Minibinder design against an Actinomycetes response regulator receiver domain-containing protein

Target sequence, possibly a single domain of the protein: MATVLIVEDDPLIASFIQKALVRRGHDVEWVQTGKAALDRIDKTGVDLQLLDLGLPDIDGLDVLRQLKERGDQTPVIVITSRSDPVDRSKAESFGVKAYLTKPFPLADLFALVDAAL

Starting binder sequence: QESFEEIIEKFGPKNSEIAELLLALRDDPDVQRFVKLIPENPESMDEEEDEALLEILKEEKKKKQ

A model of the two together, with the target as the first chain:
């Protein structure tokens, strides 16, 4: 059993992903802002982060940068509507496990989550 | 990419309760945005995905009452 942190400001998307992962046996937490994600990761116990780049307070790429500066090794899968190749390249430079653009099949997310854990 | 109406039609044979809820919520911009982002192909969704979607749609309908 792993703890997955969803960082997503859209409550319908977050709730859908959360319910699907809980049904697959994971513990799931959800935060709506980048600052909340950083605070939660600092408290440890998160095994995987699902990170949207389009957050209301700070850019999700800045979350990745700050985690790298802190030496945090929590695996990250990016899930975002941002399809710009520059954004993907930046996220990959921070060592994320995968970059999923919305819309995506849930089966792809489940496979990536399983591989990251 | 399929339109919202096409998605509703594909759910009808698979899960009529989901289709009915989507019809009831079809004018909700949050639901329209959500469905276009996830799921992309309702016929490929398994029972666990259907149940998660059903729970969300029931909750949204309660909010709109």
């Amino acid at each position: 059993m792993a703890t997955v942190l969803i960082v997503e400001d859209d409550p319908l998307i977050a709730s859908f992903i959360q319910k699907a992962l809980v049904r697959r046996g994971h513990d799931v937490e959800w935060v709506q802002t980048g600052k909340a994600a950083l605070d939660r990761i600092d408290k440890t116990g998160v095994d995987l982060q699902l990170l949207d780049l389009g957050l209301p307070d700070i850019d999700g790429l800045d979350v990745l940068r700050q985690l790298k500066e802190r030496g945090d090794q929590t695996p990250v899968i990016v899930i975002t509507s941002r399809s710009d190749p520059v954004d993907r390249s930046k996220a990959e430079s921070f060592g994320v496990k995968a970059y999923l653009t919305k819309p995506f099949p849930l089966a792809d997310l489940f496979a990536l989550v399983d591989a990251a854990l | 990419q399929e339109s919202f109406e096409e998605i509703i039609e594909k759910f009808g044979p698979k899960n009529s309760e989901i289709a009915e809820l989507l019809l009831a919520l079809r004018d909700d911009p949050d639901v329209q945005r959500f469905v276009k982002l996830i799921p992309e192909n309702p016929e490929s969704m398994d029972e666990e995905e259907d149940e998660a979607l059903l729970e969300i749609l029931k909750e949204e309908k309660k909010k709109k009452q």

Every structure and binding outcome here came from computation, not from experimental measurement.

Round 1 tried Lys36→Arg + Leu37→Asp in the binder's third helix. Lys36 had grazed target Pro103, and Leu37 had rested against target Ile13 and Lys102. The variant looked like a worse binder than the starting design in the predictions, and it was dropped. It could not be placed reliably on the target, but a carboxylate beside nonpolar Ile13 may have been costly to bury.

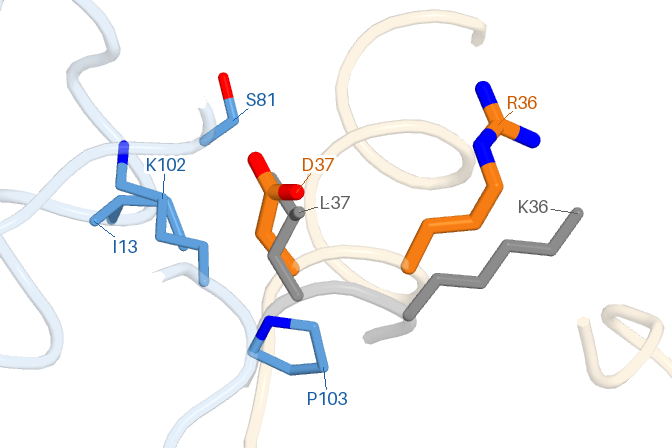
Lys36→Arg + Leu37→Asp near target Ile13, Ser81, Lys102 and Pro103, with old side chains in gray, new ones in orange and target residues in blue. The close-ups each come from a single predicted structure, whose polar contacts are dashed; a bond that most other predictions lack is treated as absent in the text.

Round 2 tried Arg33→His + Glu60→Ile. Arg33 had formed a salt bridge with target Asp10, and Glu60, in the fourth helix, had lain against target Leu12. The predicted outcome was a loss, so the starting sequence remained the working design. No dependable complex emerged. Histidine is shorter than arginine and mostly uncharged, so it probably could not replace the salt bridge.

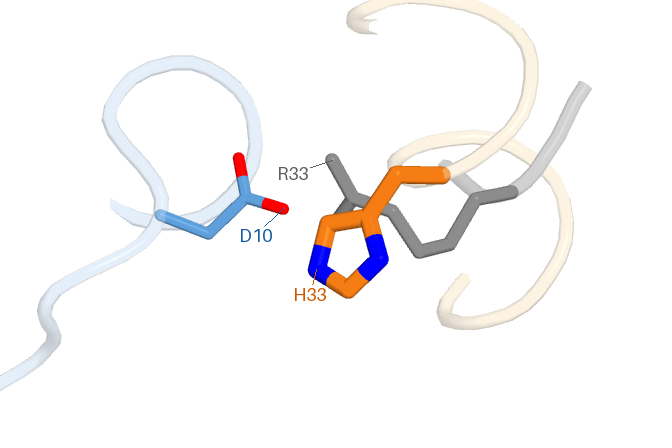
Arg33→His beside target Asp10.

Round 3 tried Val31→Leu + Glu40→Phe + Glu49→Lys + Glu60→Met. Val31 had brushed target Leu12, and Glu60 had leaned on it. Glu40, in the loop after the third helix, had met target Pro103, and Glu49, in the fourth helix, had met target Leu106 and Phe110. Together the changes compromised predicted affinity and were discarded. The binding geometry was uncertain, so the contacts could not show which change was responsible.

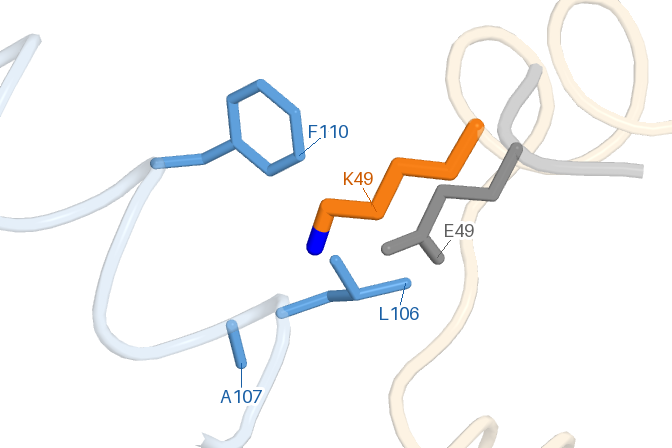
Glu49→Lys near target Leu106, Ala107 and Phe110.

Round 4 tried Lys10→Val + Ile38→Thr + Met45→Ala + Ala52→Ile. Lys10, in the first helix, had no lasting contact with the target. The others had surrounded target Phe16: Met45 from the loop, Ile38 while also touching Ile13 and Phe104, and Ala52 while also touching Lys19 and Ala20. The binder was predicted to bind more loosely and was set aside. Its placement was unreliable, though remodelling several neighbors of Phe16 at once may have disturbed the fit around that ring.

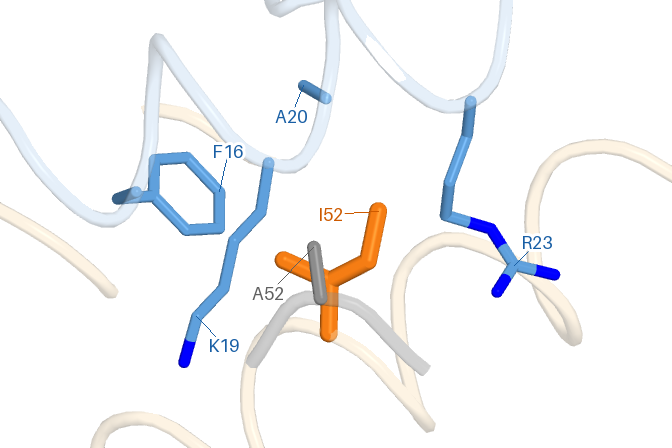
Ala52→Ile among target Phe16, Lys19, Ala20 and Arg23.

Round 5 tried Leu37→Ser + Ala52→Ile. Leu37 had sat against target Ile13 and Lys102, and Ala52 had faced target Phe16, Lys19 and Ala20. The variant performed far better in the predictions and became the working design. Ser37 kept the same neighbors, while Ile52 kept alanine's and also reached target Arg23. Binder Glu49 gained a hydrogen bond to the backbone of target Leu106 but left Phe110, and binder Glu51 and Leu53 stopped resting on Arg23 and Phe16, respectively.

Isoleucine plausibly filled space along the target helix that alanine had left open, and a small, neutral serine may have let the binder settle differently. Neither was tested alone. Ile52 had also been part of the round 4 loss, so its company mattered.

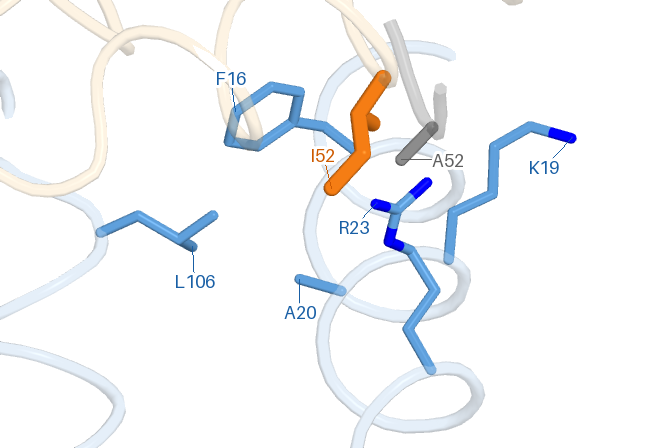
Ala52→Ile with target Phe16, Lys19, Ala20, Arg23 and Leu106.

Round 6 tried Ile56→Phe + Glu59→Ile in the fourth helix. Ile56 had covered target Ser15, Phe16 and Lys19, and Glu59 had formed a salt bridge with Lys19. The computed association was disfavored relative to the working design, which stayed in place. Phe56 additionally reached target Leu12, but Ile59 only skimmed Lys19, and binder Glu55 lost its salt bridge to that lysine too. Binder Ile52 traded Lys19 for Leu106 and Phe110, Ile38 left Phe16, and Pro39 met Pro105. The new nonpolar contacts apparently did not make up for stripping Lys19 of its acidic partners.

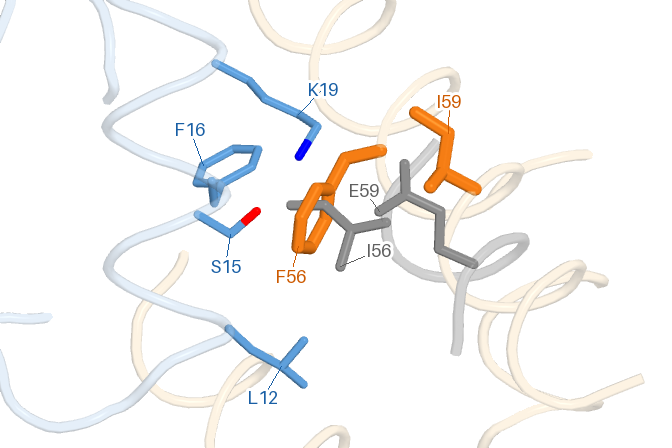
Ile56→Phe + Glu59→Ile facing target Leu12, Ser15, Phe16 and Lys19.

Round 7 tried Phe34→Leu + Pro39→Val. Phe34, in the third helix, had spanned target Leu12, Ile13 and Phe16, while Pro39, in the loop, had only grazed target Pro103. The variant looked like a far better binder in the predictions and became the working design. Leu34 held Leu12 and Ile13 but no longer reached Phe16, and Val39 grazed Pro103 as proline had. The contacts did not explain so large a gain. Leucine may have fitted the nonpolar patch with less crowding, or valine may have freed the loop backbone.

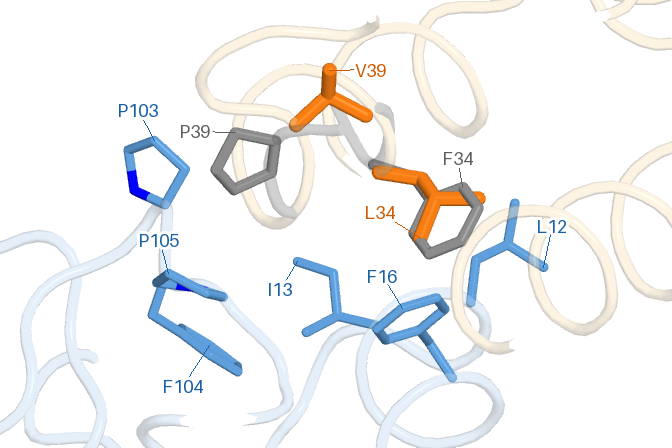
Phe34→Leu + Pro39→Val with target Leu12, Ile13, Phe16, Pro103, Phe104 and Pro105.

Round 8 tried Arg33→Thr + Lys36→Met + Glu40→Leu + Glu51→Leu. Arg33 and Glu51 had formed salt bridges with target Asp10 and Arg23, respectively. Lys36 had brushed target Pro103, and Glu40 had rested on it. The predicted outcome was a loss, and the changes were dropped. Thr33 touched Asp10 without pairing charges, Leu51 lost steady contact, Met36 skimmed Lys102 and Pro103, and Leu40 skimmed Phe16.

Binder Glu48 also lost its salt bridge to target Arg24 and its contact with Phe110, and Glu49 lost its hydrogen bond to Leu106. The third helix gained contacts with Phe16 and Phe104, including a backbone hydrogen bond from Ser37 to Phe104, but the missing polar links probably outweighed them.

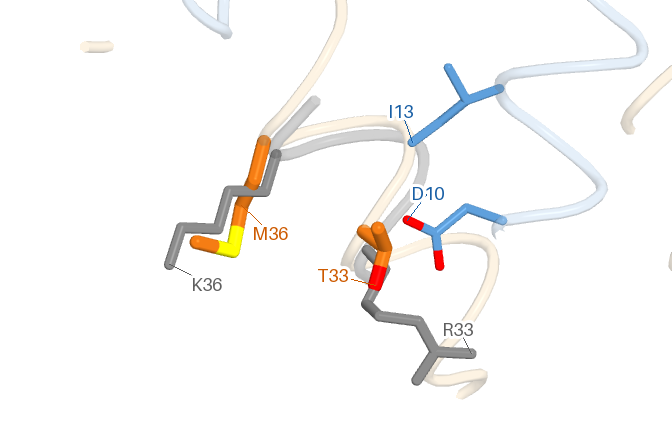
Arg33→Thr + Lys36→Met near target Asp10 and Ile13.

Round 9 tried Leu34→Lys + Glu60→Asp. Leu34 had nestled against target Leu12 and Ile13, and Glu60 had touched Leu12. The changes severely compromised predicted affinity and were discarded. No trustworthy complex was obtained. The likelier cause was the charged lysine on a hydrophobic patch that had accepted phenylalanine and leucine, although the shorter side chain at position 60 could have contributed.

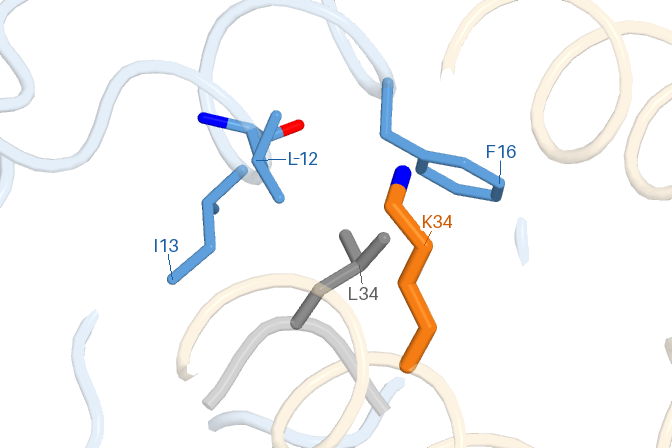
Leu34→Lys, with the variant laid onto the earlier design's pose, beside target Leu12, Ile13 and Phe16.

Round 10 tried Ile38→Val + Glu40→Gln. In the working design, Ile38 had touched target Phe16 and Glu40 had touched target Pro103. The binder was expected to bind about as before, and neither change was kept. Val38 still met Phe16, and Gln40 reached Pro105 as well as Pro103. This suggested that neither the full bulk of isoleucine nor the charge at position 40 was essential.

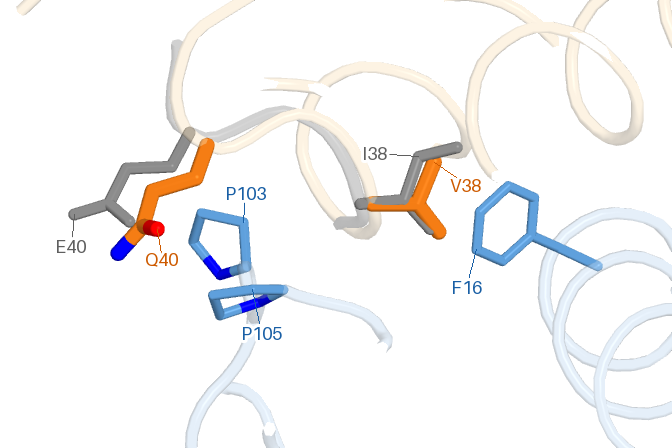
Ile38→Val + Glu40→Gln with target Phe16, Pro103 and Pro105.

Round 11 tried Glu2→Phe + Asp30→Ser + Ile38→Thr + Glu40→Pro. Glu2, near the binder's N-terminus, had made no sustained target contact. Asp30, in the third helix, had lain against target Leu12, Ile38 against Phe16 and Glu40 against Pro103. The variant performed better in the predictions and became the working design. Phe2 made no lasting contact either, Ser30 and Thr38 kept their predecessors' partners, and binder Leu34 let go of Ile13. Pro40 lay along target Pro103, Phe104 and Pro105.

A rigid, nonpolar proline plausibly suited that ring-rich loop, and serine removed a charge beside Leu12, but no change was isolated. Thr38 had also appeared in the round 4 loss, so its effect alone remained unknown.

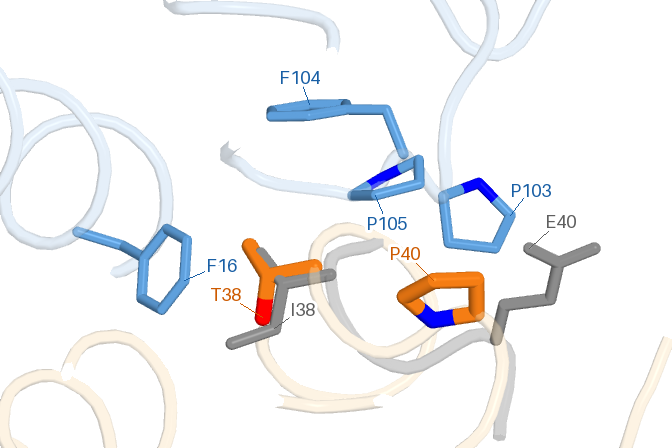
Ile38→Thr + Glu40→Pro with target Phe16, Pro103, Phe104 and Pro105.

Round 12 tried Asp46→Thr + Glu60→Arg. Asp46, in the loop, had no persistent target partner, and Glu60 had leaned on target Leu12. The computed association was on par with the working design, which was retained. Thr46 found no partner, and Arg60 leaned on Leu12 in turn. Since charge reversal was tolerated, that contact probably relied on the side chain's carbon stem.

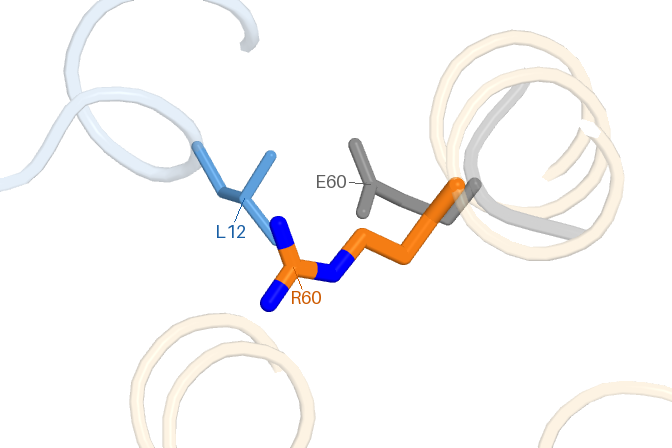
Glu60→Arg beside target Leu12.

Round 13 tried Glu5→Arg + Ile18→Leu + Lys36→Leu + Ser37→Gln. Glu5 and Ile18, in the first and second helices, had not engaged the target. Lys36 had grazed target Pro103, and Ser37 had met Ile13 and Lys102. The variant looked like neither a better nor a worse binder in the predictions and was not adopted. Arg5, Leu18 and Leu36 behaved like the residues they replaced. Gln37 kept serine's neighbors and added hydrogen bonds to target Ser81 and Lys102, while binder Leu34 regained Ile13. The new bonds may merely have replaced bonds to water, but position 37 evidently had room for a longer neutral side chain.

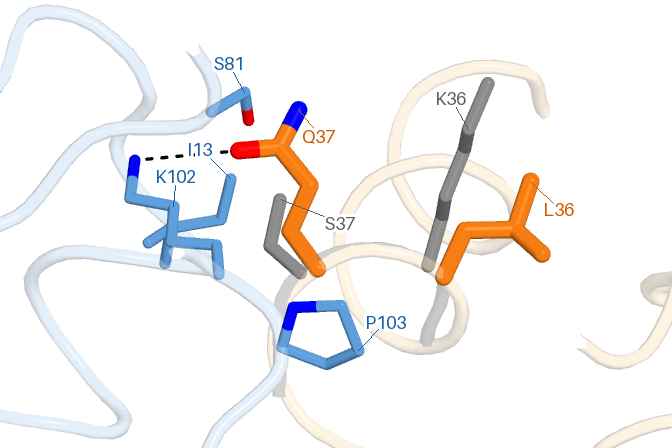
Lys36→Leu + Ser37→Gln near target Ile13, Ser81, Lys102 and Pro103.

Round 14 tried Glu5→Gln + Leu54→Ile, in the first and fourth helices, where neither old residue had steadily touched the target. The predicted outcome was a wash, and the working design stood. The new residues also stayed out of the interface, which probably explained why these conservative changes mattered little.

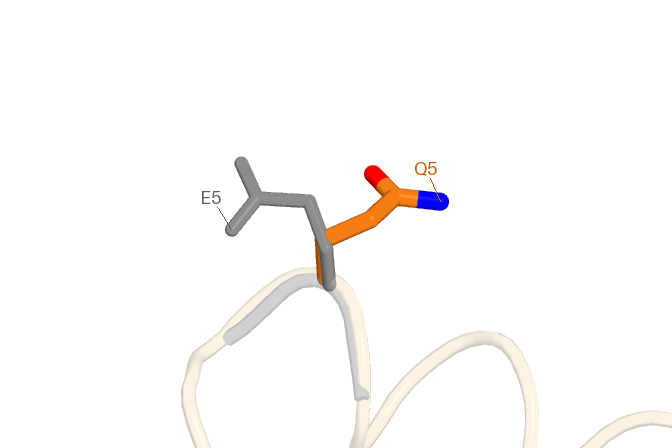
Glu5→Gln, with no target residue close enough to be drawn.

Round 15 tried Glu48→Asn + Glu49→Lys in the fourth helix. Glu48 had rested on target Arg23 and formed a salt bridge with Arg24. Glu49 had lain against target Leu106 and hydrogen-bonded to its backbone. The changes compromised predicted affinity and were dropped. Asn48 hydrogen-bonded to Arg23 but lost Arg24, and Lys49 left Leu106 for Phe16, which binder Leu53 now also touched. Lysine cannot accept a backbone hydrogen bond as glutamate can, and removing negative charge near the target's arginines probably added to the cost. Lys49 had been part of the round 3 loss as well.

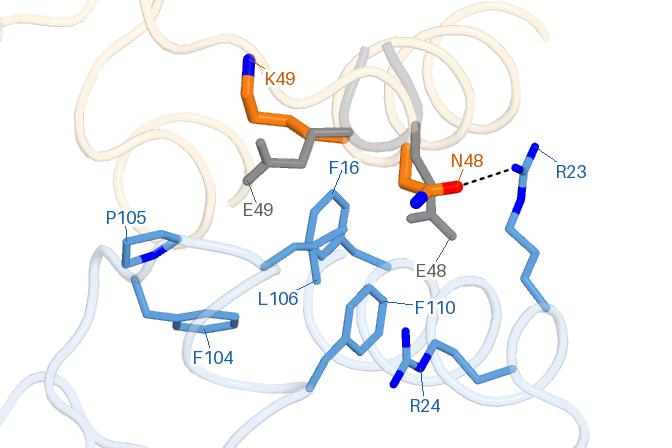
Glu48→Asn + Glu49→Lys with target Phe16, Arg23, Arg24, Phe104, Pro105, Leu106 and Phe110.

Round 16 tried Lys10→Val + Lys36→Leu. Lys10 had been outside the interface, and Lys36 had only brushed target Pro103. The binder was expected to bind as before, and the changes were not kept. Val10 stayed uninvolved, Leu36 brushed Pro103, and binder Glu48 stopped resting on target Arg23. Both changed positions seemed too peripheral to matter much.

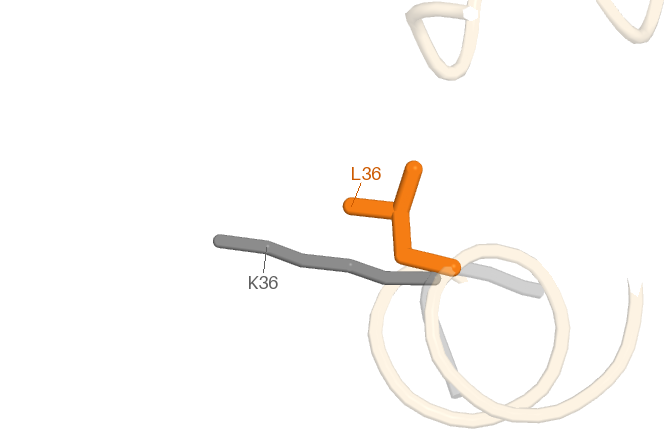
Lys36→Leu, with no target residue near enough to be shown.

The best design overall came from round 11 and carried Glu2→Phe + Asp30→Ser + Phe34→Leu + Leu37→Ser + Ile38→Thr + Pro39→Val + Glu40→Pro + Ala52→Ile. It was predicted to bind far better than the starting design, with a confidently modelled interface.

Final binder sequence: QFSFEEIIEKFGPKNSEIAELLLALRDDPSVQRLVKSTVPNPESMDEEEDEILLEILKEEKKKKQ

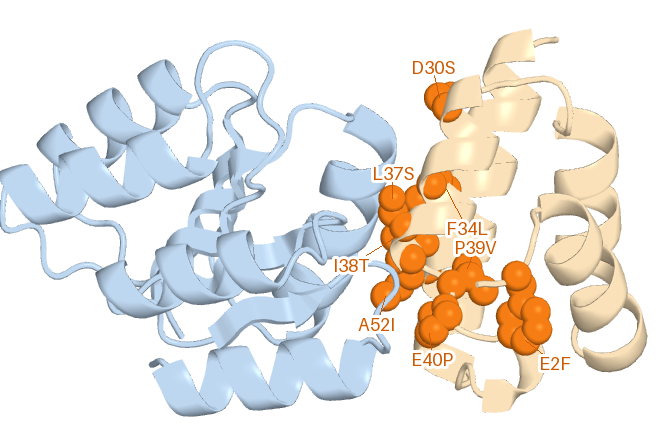
The whole final complex, with the target in pale blue, the binder in pale orange and side chains that differ from the start as orange spheres.

Overall, the predictions favored a binder that covered the target's nonpolar patch with moderately sized side chains: Leu34 on target Leu12, Ile52 and Ile56 along Phe16 and Lys19, and Pro40 on the Pro103 to Pro105 loop. Neutral residues suited binder position 37 beside Ile13 and Lys102, and position 38 beside Phe16 accepted isoleucine, valine or threonine. Around that patch, the predictions favored complementary polar groups: binder Arg33 for target Asp10, Glu55 and Glu59 for Lys19, Glu51 for Arg23, Glu48 for Arg24, and Glu49 for the Leu106 backbone.

They disfavored variants with lysine at binder position 34 or 49, aspartate at 37, or salt bridges traded for nonpolar contact. Because changes always came in groups, these preferences remained inferences from combinations.